Q: The target is Gar1, a component of the H/ACA RNA-protein complex, from Methanomicrobiales: MKVIGRINAICGRRLMIVRCDAAQLPKLYSIVVDQRMHPVGKIMDLFGNVSKPYATVLCQDQCTSQPGEKVFAR

The starting binder is a nanobody, numbered sequentially along its chain: EVQLVESGGGLVQPGGSLTLSCAASGFTISTYSLAWYRQAPGKKRELVAYISRGGDTFYMKSVKGRFTISRDNAKNSVYLQMNSLRAEDTAVYYCAARNFALGLSYWGQGTLVTVSS

Where do they meet?

A: All structures and binding effects here are computed, not measured. The nanobody covers a site made mostly of strands. Its Ser33 in CDR1 and Tyr50 in CDR2 hydrogen-bond to target Asp45. Its Phe58 lies on a largely nonpolar patch including target Ile17, Phe47 and Tyr54, while Phe100 in CDR3 rests on target Leu28, Asp45 and Leu46. The framework contributes too, with Tyr37, Leu47 and Met60 gathered around target Phe47, Gly48 and Tyr54.

Q: What do R98N and F100W do in the first trial?

A: Predicted binding is much weaker. Both substitutions are in CDR3, where Arg98 grazes target Asp45 and Leu46 beside the binder's Phe100. The variant cannot be placed reliably, so its new contacts are unknown and neither change can be singled out.

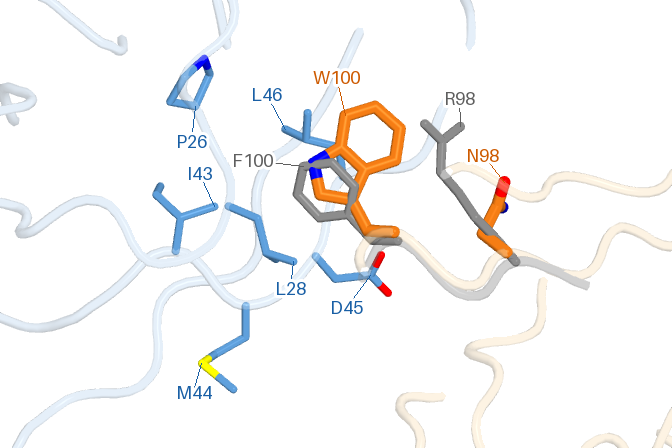
R98N and F100W near target Leu28, Asp45 and Leu46, with old side chains gray, new ones orange and target residues blue. Throughout, dashed lines are the polar contacts of just the one model drawn; some don't hold up in repeat predictions, and the text doesn't count them.

Q: How about S33K, R53H and R98S?

A: The modelled interaction gets much weaker, with no dependable pose. A long lysine replaces the small serine bonded to target Asp45, and two lightly contacting arginines go. Lysine may not fit there despite its complementary charge.

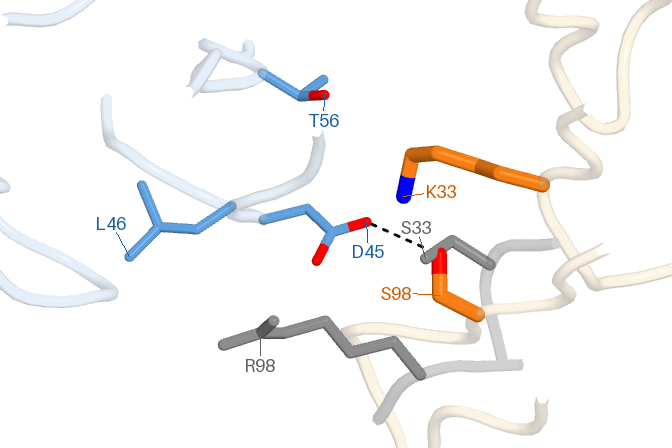
S33K and R98S beside target Asp45, Leu46 and Thr56.

Q: And T57A, F58Y and F100W together?

A: This design is predicted to bind more tightly and becomes the parent, the base for further substitutions. Its Trp100 keeps the phenylalanine's contacts and also reaches target Lys27, Ile43 and Met44. Its Tyr58 adds a hydrogen bond to target Asn8, its Ala57 skims target Cys11 as the threonine does, and its unchanged Asp56 now settles against that cysteine. The broader indole ring plausibly helps, but the gain belongs to the set.

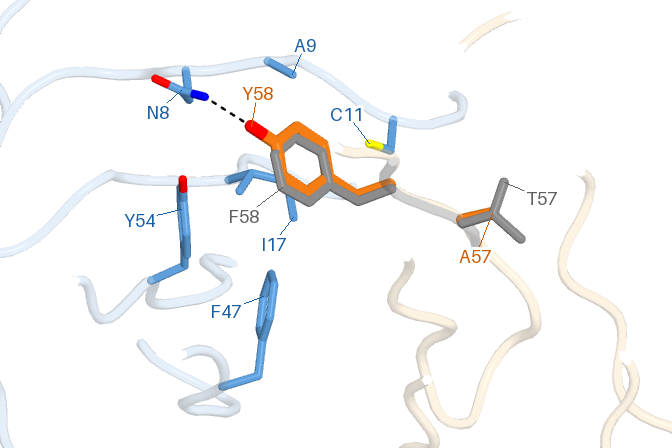
T57A and F58Y with target Asn8, Cys11, Ile17 and Phe47.

Q: What follows from S52R, D56G and W100Y on that parent?

A: Much weaker predicted binding, and no trustworthy placement. A bulky arginine replaces the serine near target Leu15, glycine removes the side chain touching target Cys11 and Leu15, and the CDR3 ring shrinks. Crowding and lost packing could both contribute.

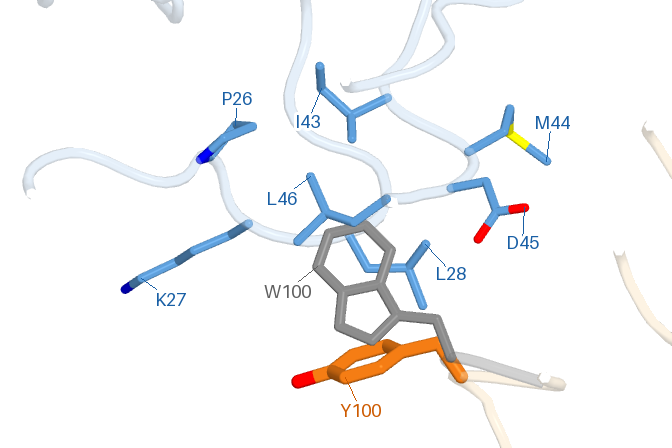
W100Y laid onto the parent's pose, near target Leu28, Ile43 and Leu46.

Q: Suppose the trial is Y50F, R53Q and A101V?

A: The combination is predicted to be very harmful, and the pose is uncertain. Phenylalanine lacks the hydroxyl through which binder Tyr50 bonds to target Asp45. Binder Arg53 and Ala101 make only glancing contacts, so that lost bond is a reasonable suspect, though unproven.

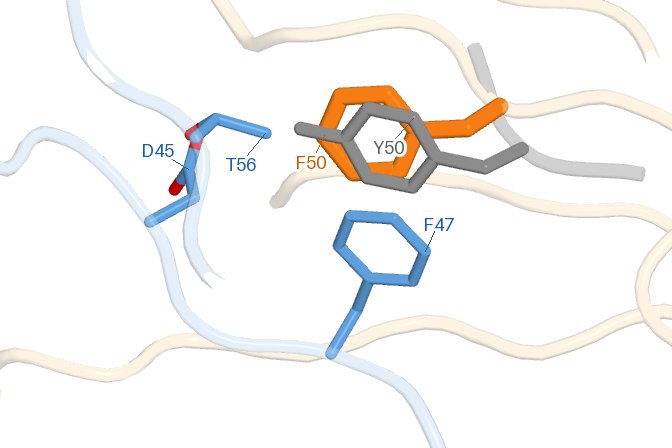
Y50F beside target Asp45, Phe47 and Thr56.

Q: What about R98E, W100L and S105D?

A: The variant is predicted to bind far more weakly and finds no clear pose. Leucine offers less surface than tryptophan, and glutamate puts negative charge near target Asp45, which may repel it. Binder Ser105 has no lasting contact to lose.

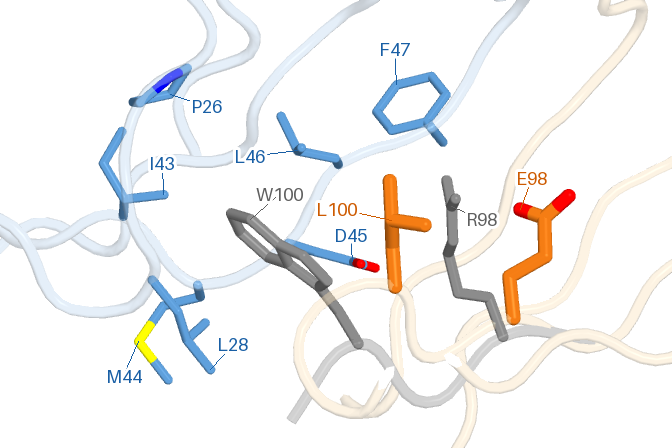
R98E and W100L laid onto the parent's pose, by target Leu28, Asp45 and Leu46.

Q: How do D56Y, Y58F and W100Y fare?

A: Predicted binding is about the same, so the parent stays. Binder Tyr56 adds target Gly12 to the aspartate's contacts, while binder Phe58 keeps its patch but loses the bond to target Asn8. The binder's Tyr100 covers only target Leu28 and Leu46. Gains and losses may cancel.

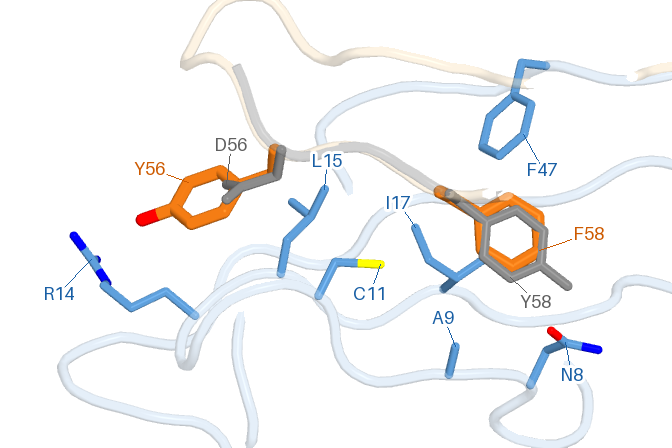
D56Y and Y58F near target Asn8, Cys11, Leu15 and Ile17.

Q: And just D56Y and Y58F?

A: The modelled interaction gets stronger, making this the new parent. Its Tyr56 spreads over target Cys11, Gly12 and Leu15, a surface that probably suits a ring better than a carboxylate. Its Phe58 touches target Asn8 without the hydrogen bond, and its Arg98 now bonds to the backbone of target Leu46. The previous trial differs only at binder position 100, so tryptophan is favored over tyrosine there.

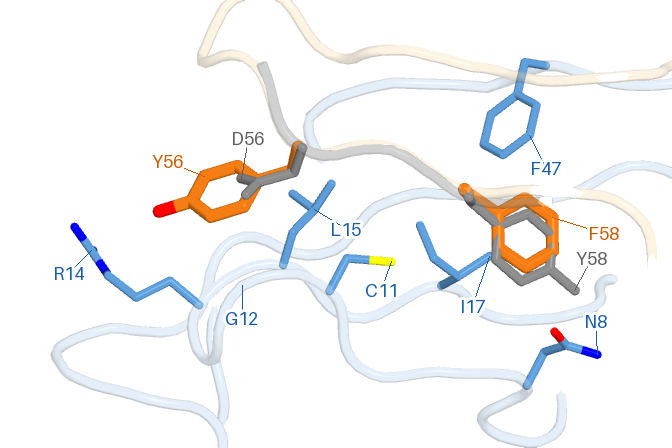
D56Y and Y58F with target Cys11, Gly12, Leu15 and Phe47.

Q: What happens with R98L and A101E?

A: Predicted binding becomes far weaker, without a reliable pose. Leucine's side chain cannot donate the arginine's hydrogen bond to target Leu46. Glutamate also brings bulk and charge to where alanine just brushes target Leu28 and Tyr29.

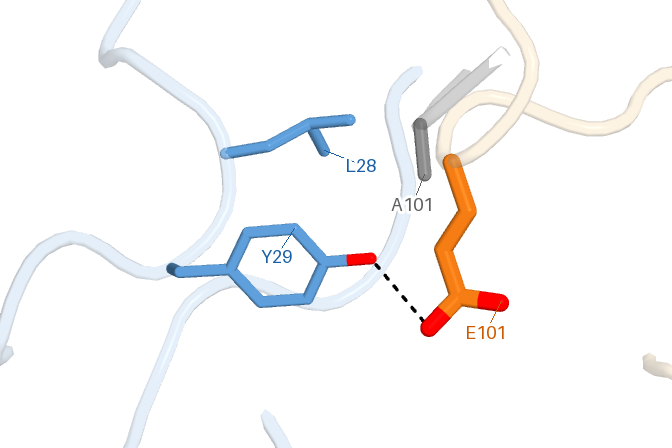
A101E beside target Leu28 and Tyr29.

Q: What do Y50L, Y56F and F58V do?

A: They are predicted to be very harmful together, leaving the complex unresolved. The binder loses its Tyr50 bond to target Asp45 and both rings that lie against target Phe47. Smaller aliphatic side chains probably cover these strands poorly, whereas Y56F removes only a hydroxyl.

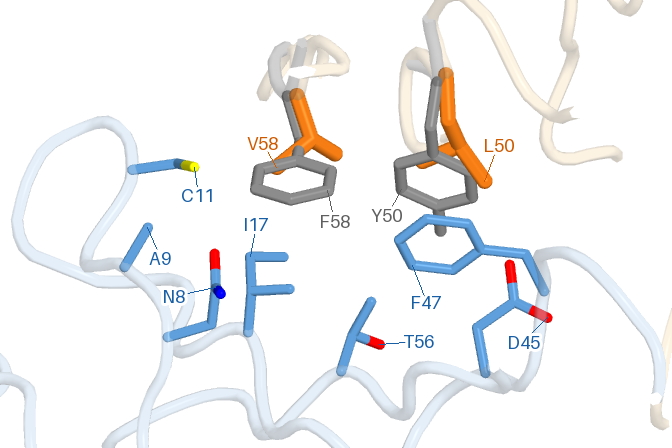
Y50L and F58V laid onto the parent's pose, near target Ile17, Asp45 and Phe47.

Q: How does the trial of R98E, W100Y and G103R turn out?

A: The modelled interaction gets far weaker, and no convincing pose emerges. Glutamate cannot replace the arginine's bond to target Leu46, and tyrosine shrinks the ring. Binder Gly103 has no stable contact, so contacts say little about that substitution.

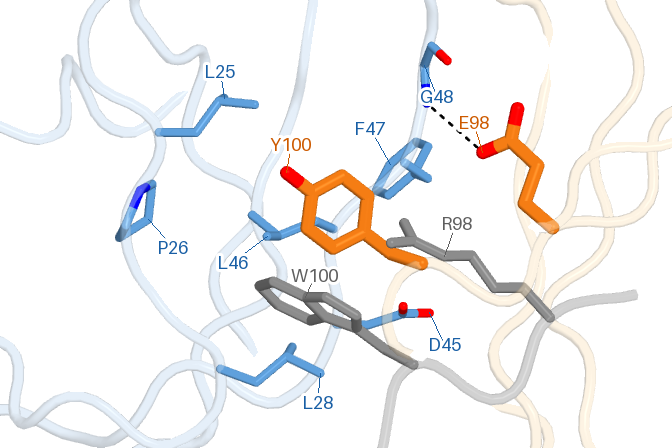
R98E and W100Y with target Leu28, Asp45 and Leu46.

Q: And Y56M, F58Y and W100Y?

A: This variant is predicted to bind much more weakly. Its Met56 loses target Gly12, and its Tyr58 bonds to target Asn8 but leaves target Tyr54. Its Tyr100 bonds to the backbone of target Pro26 while giving up Lys27, Ile43 and Met44. The new hydrogen bonds apparently fail to repay the lost packing.

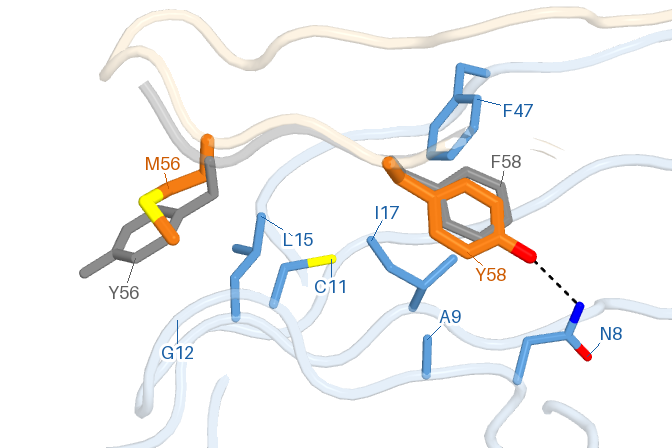
Y56M and F58Y near target Asn8, Cys11, Gly12 and Leu15.

Q: What comes of A57P with W100M?

A: Predicted binding is much weaker. Methionine keeps target Leu28, Asp45 and Leu46 but misses Lys27, Ile43 and Met44. Proline grazes target Cys11 just as alanine does, so any cost from it, perhaps backbone strain, is invisible in the contacts.

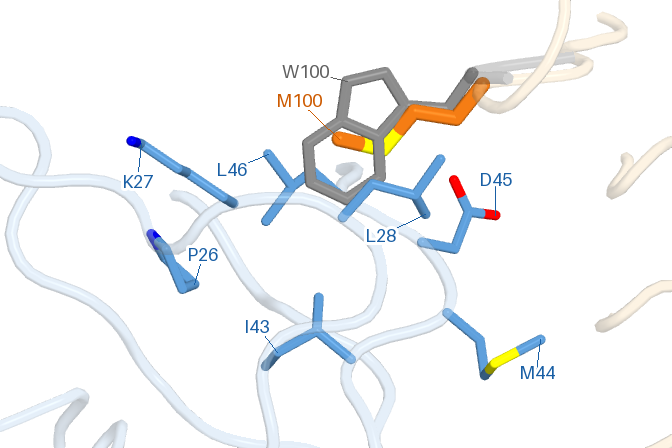
W100M among target Lys27, Leu28, Ile43 and Met44.

Q: What is the effect of Y50V, A57Y and F58Y?

A: The modelled interaction gets much weaker, and the binder's position is unclear. Valine has neither the hydroxyl that bonds to target Asp45 nor the ring that covers target Phe47 and Thr56. A large tyrosine also replaces the alanine near target Cys11. Binder Tyr58 is tolerated in an earlier parent, so the other two substitutions are likelier causes.

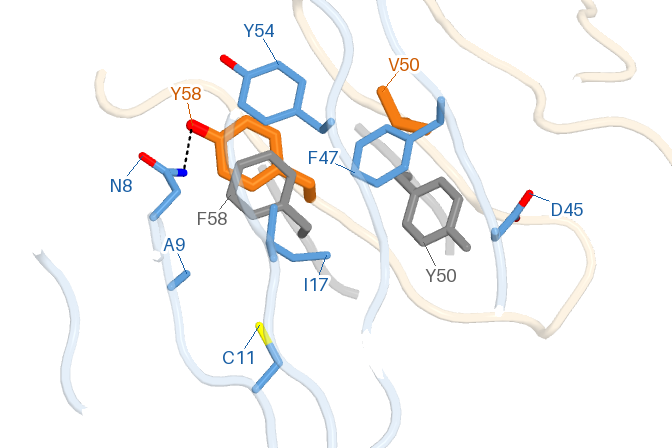
Y50V and F58Y near target Asn8, Asp45, Phe47 and Tyr54.

Q: And S33N with W100M?

A: That pair is predicted to be very harmful. Binder Asn33 keeps the serine's hydrogen bond to target Asp45 and adds packing against it, while binder Met100 again misses target Lys27, Ile43 and Met44. Losing tryptophan is the likely cause in both W100M trials, though methionine is not tested alone.

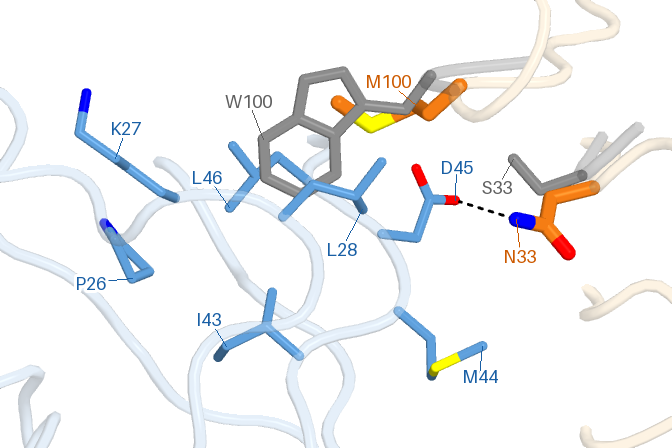
S33N and W100M with target Leu28, Met44, Asp45 and Leu46.

Q: How about Y56D, F58Y and W100F?

A: Predicted binding is weaker. Binder Asp56 holds only target Leu15, letting go of Cys11 and Gly12, and binder Phe100 retreats to target Leu28, Asp45 and Leu46. The binder's Tyr58 regains its bond to target Asn8, which seems too little to offset the smaller footprint.

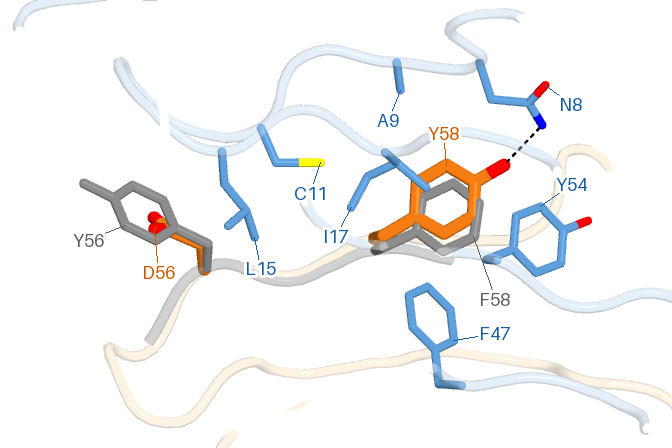
Y56D and F58Y beside target Asn8, Cys11, Leu15 and Tyr54.

Q: What do Y56Q and R98N give?

A: A design predicted to bind far more weakly, with no settled pose. Glutamine puts a flexible polar chain where a ring covers target Cys11, Gly12 and Leu15. Asparagine can donate a hydrogen bond, but may be too short to reach the backbone of target Leu46 as arginine does.

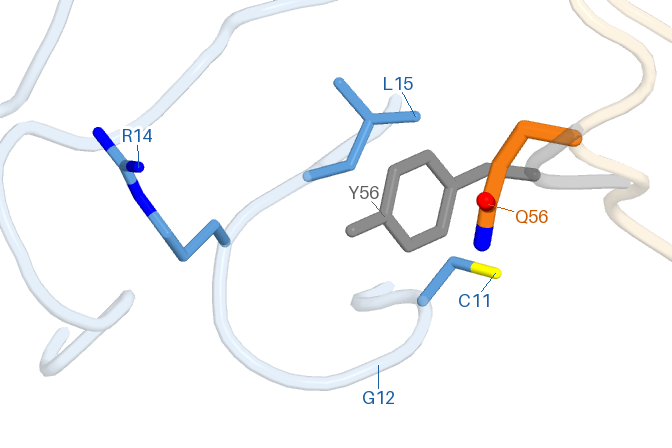
Y56Q near target Cys11, Gly12, Arg14 and Leu15.

Q: And A57T, R98M and A101P?

A: The modelled interaction gets far weaker, and the placement is unreliable. Methionine is long but lacks arginine's charge and its ability to bond to target Leu46. Proline may distort CDR3 near target Leu28 and Tyr29, while threonine simply restores the starting residue.

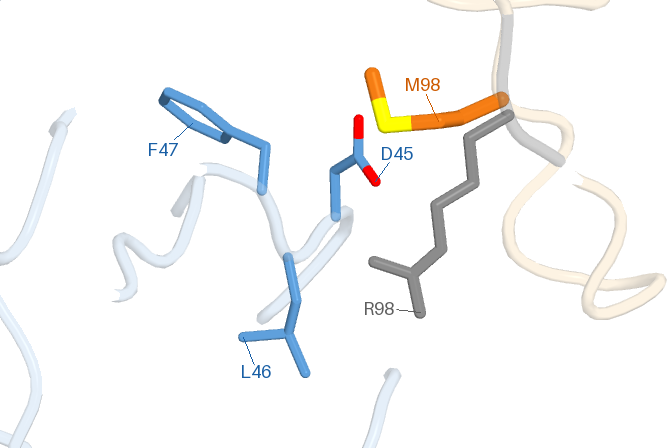
R98M beside target Asp45, Leu46 and Phe47.

Q: Which design is best overall?

A: The parent from the eighth trial, which differs from the start by D56Y, T57A and F100W. It is predicted to bind much more tightly than the starting nanobody, with a confidently modelled interface. Its sequence is: EVQLVESGGGLVQPGGSLTLSCAASGFTISTYSLAWYRQAPGKKRELVAYISRGGYAFYMKSVKGRFTISRDNAKNSVYLQMNSLRAEDTAVYYCAARNWALGLSYWGQGTLVTVSS

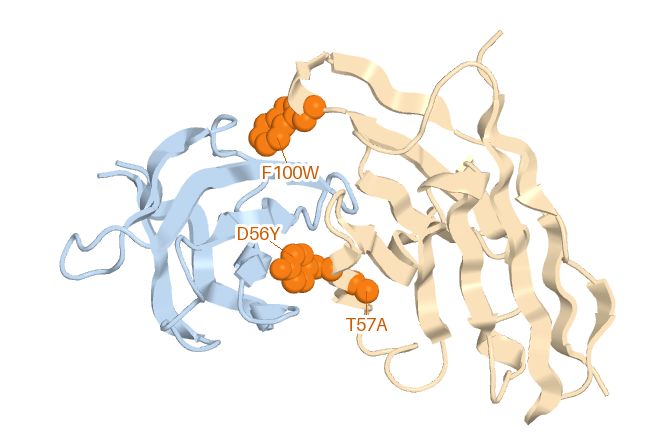
The whole final complex, with the target pale blue, the binder pale orange and the D56Y, T57A and F100W side chains as orange spheres.

Q: So what does this target want from a binder?

A: The predictions favor broad aromatic side chains. At binder position 100 that means tryptophan, spanning target Lys27, Leu28 and Ile43 through Leu46. Tyrosine suits position 56, over target Cys11, Gly12 and Leu15, and phenylalanine suits position 58, on target Ile17, Phe47 and Tyr54, where a bond to Asn8 appears dispensable.

They also favor keeping the binder's hydrogen-bond donors: Ser33 and Tyr50 for target Asp45, and Arg98 for the backbone of target Leu46. Every variant replacing Tyr50 or Arg98 loses a reliable pose, though always alongside other substitutions. The predictions argue against replacing either, shrinking Trp100, or trading packing for an extra hydrogen bond.